# Minibinder design against a DUF3168 domain-containing protein

The target is a DUF3168 domain-containing protein from Caulobacteraceae.

Target sequence: MNSTATIFARLAAVAPSLATWNNAPAIFNEAAPDDFLSQEPKPSKPFLIIAVPTRDEALETFTETGRLIVQDVRGYQRRTGSAAGLEALMRQVRDLFHNRPGDLVITGGKCDVARVTGPVQSPTTDEAYTGRRVTIRLDLVNT

Starting binder sequence: GEPYIFSPEEKKEMLAFLRQYRDIMKEQGITISEEKIIKGVDKAEELYNLYPKYFLTLIAEWLKQ

Folding the sequences together gives this model.
């Protein structure tokens, strides 16, 4: 079961709201490419990062096995004095997952629980950007 | 070193991802054929070996070409 790919697929729903990289929506695993971050002019639309899971643990019951996954999605936007657009985007991201386990396609299994916290501030190493993050908990069960 | 080869389970997971992505794109007016989806599994494996952090982003664009 691949939580990163499953999350990526759902995030495609907000692709029109995102910046692009090589004509693809700017949704990246772990980090954005250097050529995306260094482009000028900087894109006015945000980009998303799917973080490495912070928890990926065995989930076992009497009759079932699976994984408990905790994984952040982080959004970043060029700092312009207002983060309202980024905050709205990150609420949309939350709504794709929060209490919607049935919307997730899991090969060889199902998602029993999908809970999201945030959006909250996400630290940046580049002061040209502001960031928000949501934290997604997934209980994935083999079937 | 040796190229990474997707296991049968990883290929199954990739196929499910590509089909889910196709369905989302259809809602946005973009049609992706089943032939492209099937070829996409091998392409994703290729992209993973070249760009393991960005292969999902790149396969998503490749599907639309």
């Amino acid at each position: 079961m691949n939580s990163t790919a499953t999350i990526f697929a759902r995030l495609a729903a907000v692709a029109p709201s995102l910046a692009t990289w090589n004509n693809a929506p700017a949704i990246f695993n772990e980090a954005a490419p250097d050529d995306f971050l260094s482009q000028e002019p900087k894109p006015s639309k945000p980009f998303l990062i799917i973080a490495v899971p912070t928890r990926d643990e065995a989930l076992e019951t009497f009759t079932e096995t699976g994984r408990l996954i905790v994984q952040d999605v982080r959004g970043y936007q060029r700092r312009t004095g207002s983060a309202a657009g980024l905050e709205a985007l990150m609420r949309q991201v939350r709504d794709l997952f929060h209490n919607r386990p049935g919307d997730l396609v899991i090969t060889g299994g199902k998602c029993d629980v999908a809970r999201v916290t945030g959006p909250v501030q996400s630290p940046t190493t580049d002061e040209a950007y502001t960031g928000r993050r949501v934290t997604i908990r997934l209980d994935l069960v083999n079937t | 070193g040796e190229p990474y080869i997707f296991s049968p389970e990883e290929k199954k997971e990739m196929l499910a991802f590509l089909r889910q992505y196709r369905d989302i794109m259809k809602e946005q007016g973009i049609t992706i054929s089943e032939e492209k989806i099937i070829k996409g599994v091998d392409k994703a494996e290729e992209l993973y070996n070249l760009y393991p952090k960005y292969f999902l982003t790149l396969i998503a664009e490749w599907l639309k070409q």

All structures and binding outcomes described here are computed predictions, not laboratory measurements.

Round 1. What does K12→M, in helix 1 of the binder, do? Result: The variant is about level with the starting design by the score. M12 rests against target T107, but the starting design has no reliably predicted pose, so there are no earlier contacts to compare. The starting design remains the parent sequence, on which the next mutations are made.

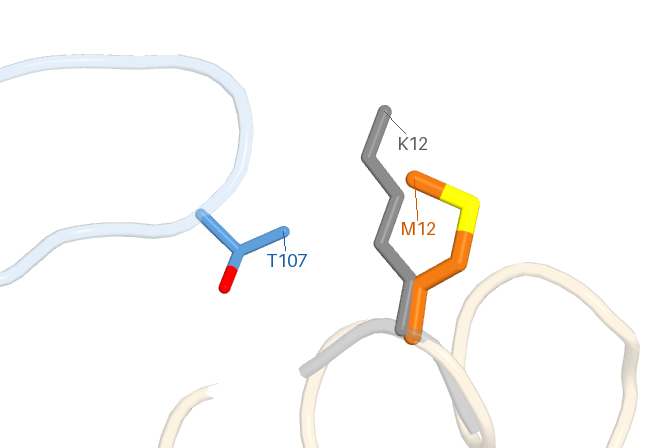
K12→M beside target T107, with the old side chain in gray, the new one in orange and the target in blue. These views use one predicted model apiece and draw its polar contacts as dashes; the discussion ignores those that don't recur across predictions.

Round 2. How do E9→L in helix 1 and T57→V in helix 3 fare together? Result: The calculation disfavors the pair, and the parent sequence stays. One mutation removes a negative charge, and the other replaces a hydroxyl with a methyl group. Neither design can be placed on the target with confidence, so contacts cannot explain the decline.

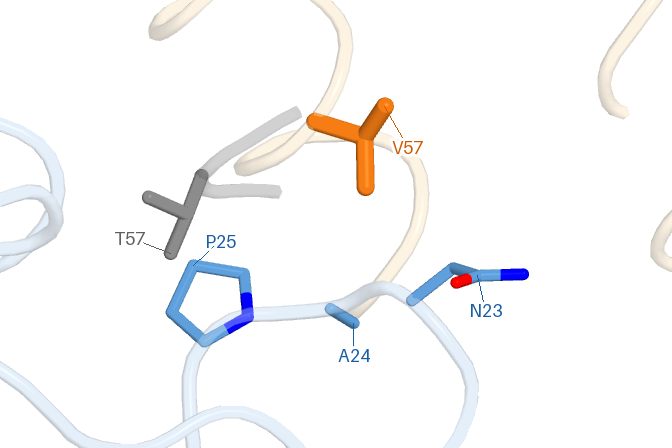
T57→V near target N23, A24 and P25, with the old binder laid onto the new pose.

Round 3. What follows from F17→Y and I24→R, both in helix 1? Result: This variant is expected to be a weaker binder and is set aside. Both mutations add polarity to hydrophobic positions, through a hydroxyl and a positive charge. With the pose still uncertain, the cause remains open.

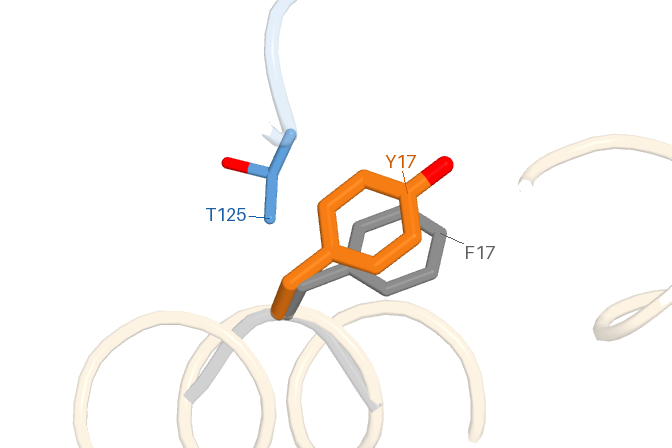
F17→Y near target T125, with the old binder laid onto the new pose.

Round 4. What happens with Q20→E in helix 1 and E61→G in helix 3? Result: The calculation strongly favors this pair, and the variant becomes the parent sequence. The binder now has a well-defined pose, with its E20 against target A9 and V105 and its G61 just grazing the target loop at N22, N23 and A24. Glycine has no side chain, so it may let helix 3 approach a loop that glutamate would crowd, though the effects of the two mutations cannot be separated.

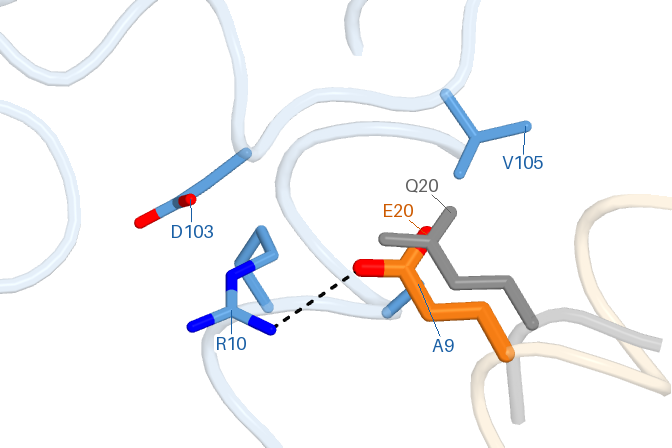
Q20→E among target A9, R10, D103 and V105.

Round 5. How does L56→Y, in helix 3, compare with the parent sequence? Result: It is far superior by the score and is carried forward. Like the leucine, Y56 lies against target A5 and F8, and it adds a hydrogen bond to target N2. Reaching a polar partner while keeping the nonpolar contacts plausibly explains the gain. Elsewhere, binder M25 meets target A12, while binder E13 loses its hydrogen bond to the target M1 backbone, and binder K53 and T57 lose touch with target E30 and F8, respectively.

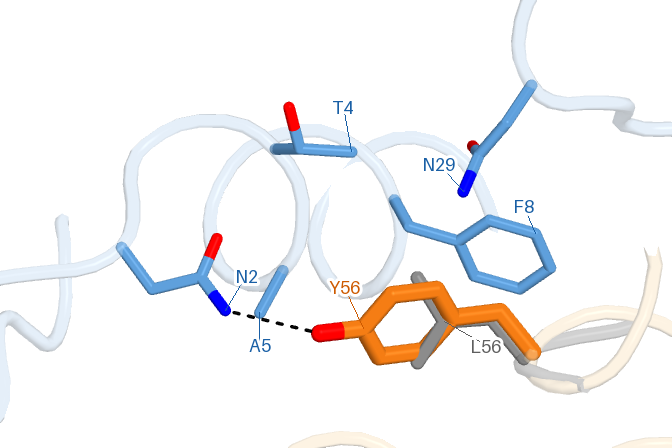
L56→Y with target N2, T4, A5, F8 and N29.

Round 6. What comes of combining F17→I in helix 1 with F55→Y and Y56→L in helix 3? Result: The combination is expected to be a stronger binder, and all three mutations enter the parent sequence. The hydrogen bond to target N2 passes from binder position 56 to Y55, where phenylalanine had no lasting contact. The restored L56 sits against target T4, A5 and F8. I17 touches target A5 and T6, whereas F17 covered A5, F8 and A9. Binder E13 also gains contact with target M1 and N2, including a hydrogen bond to the N2 backbone, while binder Y54 leaves target W21. Sharing the polar and nonpolar jobs between positions 55 and 56 may help, but no single mutation can take the credit.

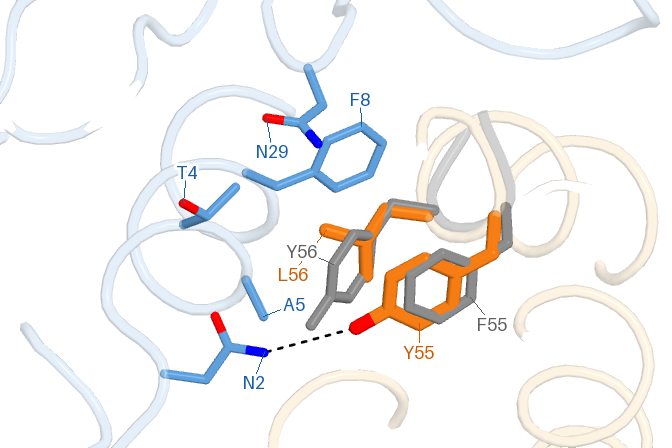
Y56→L and F55→Y with target N2, T4, A5, F8 and N29.

Round 7. What is the effect of E20→T in helix 1? Result: The calculation has no clear preference, so the parent sequence keeps E20. The glutamate contacts target A9 and V105 and forms a salt bridge with target R10, while the shorter threonine retains only A9. The salt bridge apparently adds little, perhaps because pairing the charges barely repays the cost of taking them out of water.

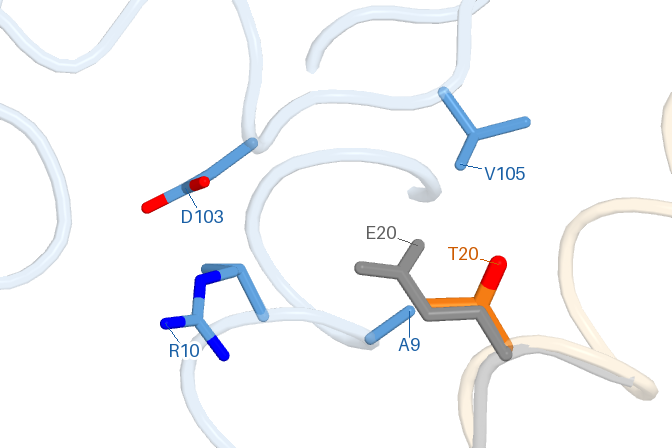
E20→T among target A9, R10, D103 and V105.

Round 8. How does the binder respond to I17→H in helix 1 with L58→Q and A60→H in helix 3? Result: The variant is far inferior by the score and is dropped. In the parent sequence, I17 meets target A5 and T6, L58 meets target W21 and N22, and A60 meets target F8. With polar side chains at all three positions, no reliable pose is found. Burying polar groups on these largely nonpolar surfaces is probably costly, and histidine may not fit where alanine did, but the individual effects are unknown.

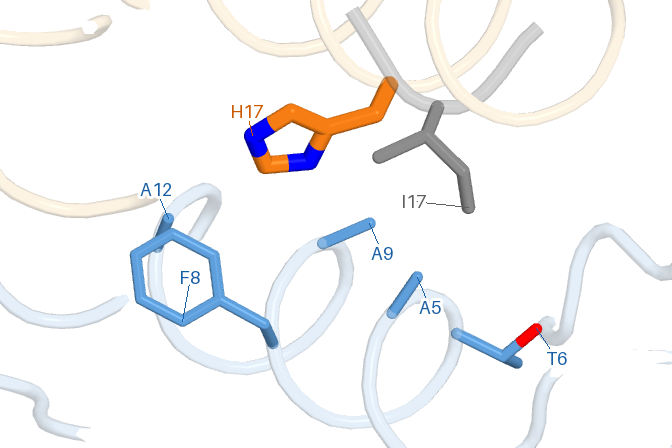
I17→H with target A5, T6, F8, A9 and A12.

Round 9. What do Y21→R in helix 1 and Y54→R in the loop before helix 3 change? Result: A much weaker binder is expected, and neither mutation is kept. Binder Y21 lies on target A12, while binder Y54 fits against target F28 and P33 and hydrogen-bonds to the backbone of target A31. The variant cannot be placed with confidence. A flexible, charged arginine is likely a poor substitute for an aromatic ring at one or both sites.

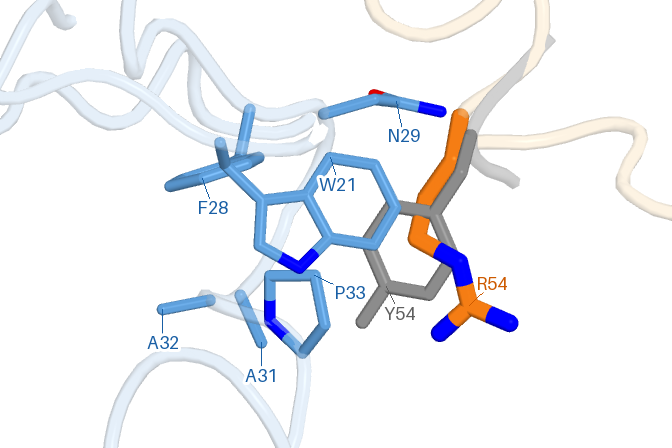
Y54→R near target W21, F28, N29, A31, A32 and P33, with the variant laid onto the earlier design's pose.

Round 10. Where does K64→Y, near the end of helix 3, leave the design? Result: The mutation is disfavored by the calculation, and K64 stays. The lysine hydrogen-bonds to the backbone of target N23, whereas the tyrosine only leans on that residue. Binder G61 also loses its backbone hydrogen bond to N23, and binder M25 leaves target A12, although binder I24 gains contact with target R10. The ring seems to suit this target loop less well than a slender hydrogen-bond donor.

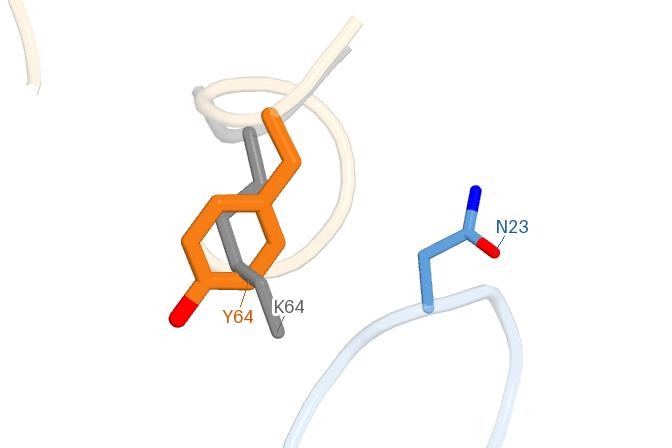
K64→Y beside target N23.

Round 11. What about K12→A and E20→V in helix 1, together with K64→N in helix 3? Result: Predicted binding is about the same, and the parent sequence is unchanged. Binder A12 scarcely reaches target T107, which K12 contacted. V20 keeps target A9 and V105 without the salt bridge, and N64 preserves the hydrogen bond to the target N23 backbone. Binder K53 no longer packs against target N29, and binder G61 loses its bond to N23. Unless gains and losses cancel, none of the three original charges appears essential.

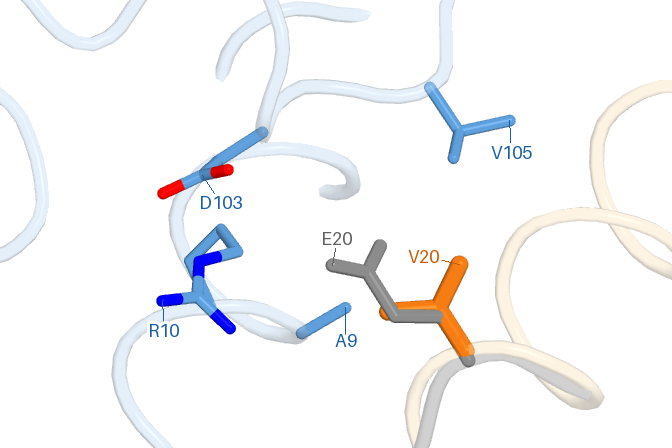
E20→V among target A9, R10, D103 and V105.

Round 12. How do I24→W in helix 1 and L58→Y and G61→Y in helix 3 perform as a set? Result: The calculation strongly disfavors them, and they are discarded. In the parent sequence, I24 rests on target A12 and A13, L58 rests on target W21 and N22, and the G61 backbone bonds to target N23. The variant has no dependable pose. All three residues grow, so crowding is a reasonable inference, particularly where glycine comes close to the target loop, though none is tested alone.

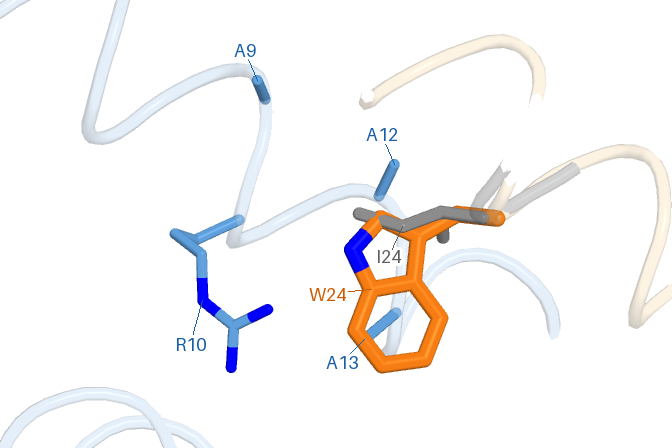
I24→W with target A9, R10, A12 and A13.

Round 13. What happens when I24→R in helix 1 accompanies L56→G in helix 3? Result: By the score, this variant is far inferior to the parent sequence, which stands. Its position on the target becomes uncertain. Arginine brings a charge to where I24 met target A12 and A13, while glycine removes the side chain that covered target T4, A5 and F8 and may loosen helix 3. I24→R also appears in the weaker-predicted variant of round 3, but it has a companion mutation both times.

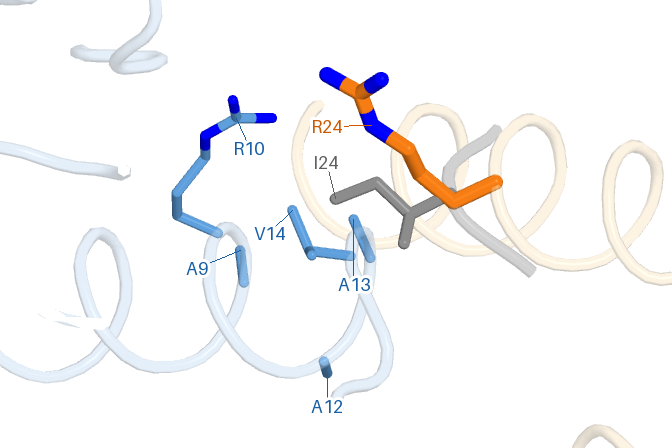
I24→R with target A9, R10, A12, A13 and V14.

Round 14. How does I17→T in helix 1 fare alongside K64→N in helix 3? Result: The variant roughly ties with the parent sequence by the score and does not replace it. T17 keeps the contact with target A5 but loses T6, and N64 again bonds to the target N23 backbone. Binder E13 gives up target N2 and bonds to the M1 backbone instead, and binder K53 loses its packing against target N29. Threonine is branched like isoleucine, which may be why it serves here.

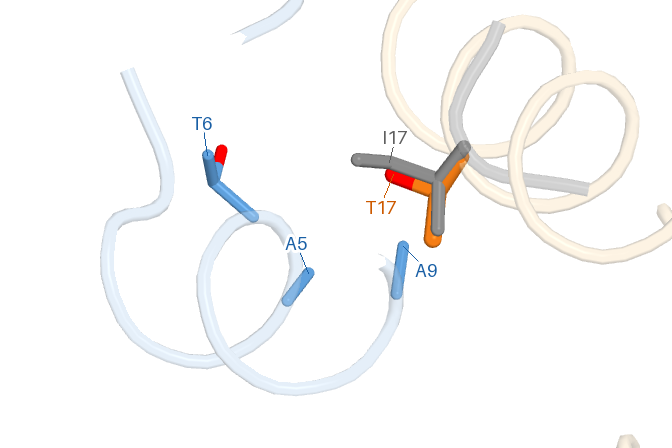
I17→T with target A5, T6 and A9.

Round 15. What does M25→I do in helix 1? Result: It is neither favored nor disfavored to any clear degree, and the parent sequence keeps M25. Methionine lies against target A12, which the shorter isoleucine only brushes. Binder Q28 also loses its hydrogen bond to the target A13 backbone. Both contacts therefore seem to contribute little.

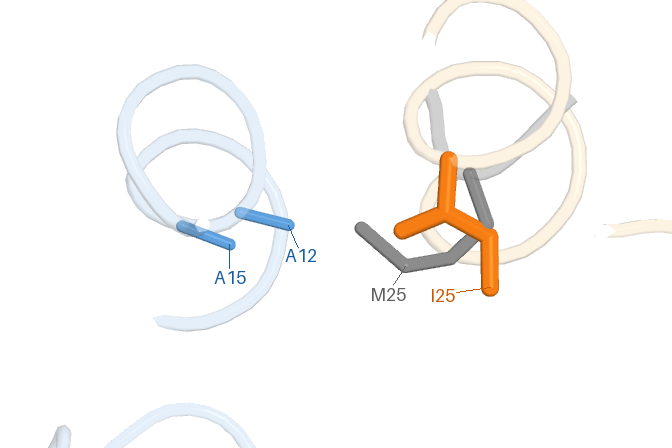
M25→I beside target A12 and A15.

Round 16. What is the outcome of E13→H in helix 1 with T57→F in helix 3? Result: The variant is expected to be a far weaker binder and is not kept. H13 still touches target T107 but loses the glutamate's contacts with target M1 and N2, including the backbone hydrogen bond. F57 keeps target W21 and F28 and adds A24, yet lacks the threonine's hydrogen bond to the target I27 backbone. Nearby, binder K53, Y54 and L58 lose their packing against target N29, F28 and W21, respectively. The large ring may displace its neighbors, though either lost hydrogen bond could also matter.

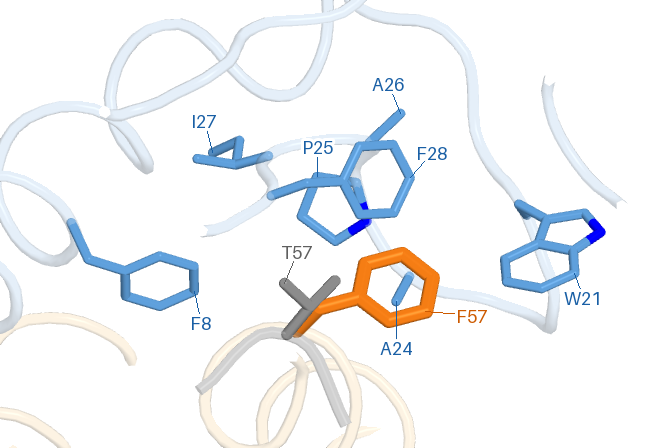
T57→F with target F8, W21, A24, P25, A26, I27 and F28.

Round 17. How does Y55→R, in helix 3, affect the design? Result: The calculation heavily disfavors it, and Y55 stays. The tyrosine hydrogen-bonds to target N2, while the arginine finds no stable partner on the target. Binder E13 stops packing against target M1 and N2, and the binder K53 backbone loses its bond to target N29, although binder Y54 regains target W21. Because this mutation is made alone, it points to Y55 as important, probably both for its own bond and for holding nearby contacts in place.

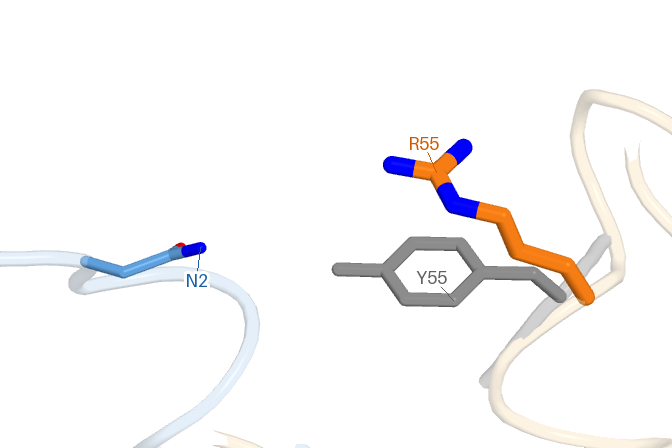
Y55→R beside target N2.

The best design overall is the parent sequence from round 6. It carries F17→I, Q20→E, F55→Y and E61→G, is far superior to the starting design by the score, and has a confidently predicted interface.

Final binder sequence: GEPYIFSPEEKKEMLAILREYRDIMKEQGITISEEKIIKGVDKAEELYNLYPKYYLTLIAGWLKQ

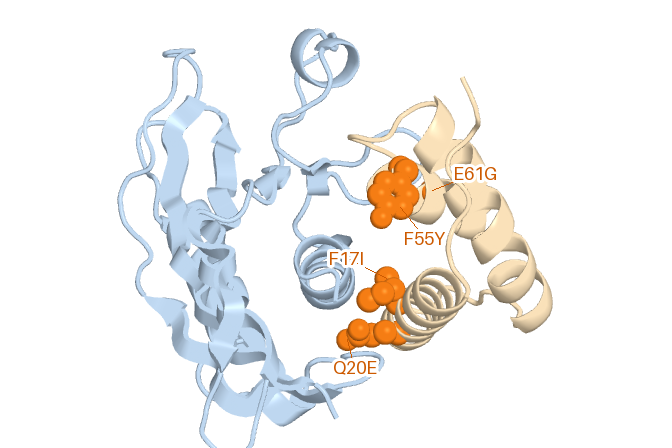
The whole final complex, with the target in pale blue, the binder in pale orange and the side chains that differ from the start as orange spheres.

Against this target, the predictions favor a binder that covers the alanine-rich helix and the neighboring aromatic residues with well-fitted, mostly nonpolar side chains. Binder I17, Y21 and I24 follow the target helix from A5 to A13, binder L56 and A60 cover target F8, and binder Y54, T57 and L58 cover the patch formed by target W21, F28 and P33. Hydrogen bonds surround this packing. The best supported is from a binder tyrosine, at position 55 or 56, to target N2. The favored design also has glutamate at 13, threonine at 57, glycine at 61 beside the target loop, and a donor at 64 for the target N23 backbone, a role that lysine or asparagine can fill.

The predictions leave room for the substitutions tried at binder positions 12, 20 and 25, and for threonine at 17. They disfavor arginine at 55 and tyrosine at 64, each tested alone. On the less direct evidence of combined mutations, they also argue against adding charged or large polar groups to the nonpolar face, removing the side chain at 56, and placing bulky rings at 24, 57, 58 or 61.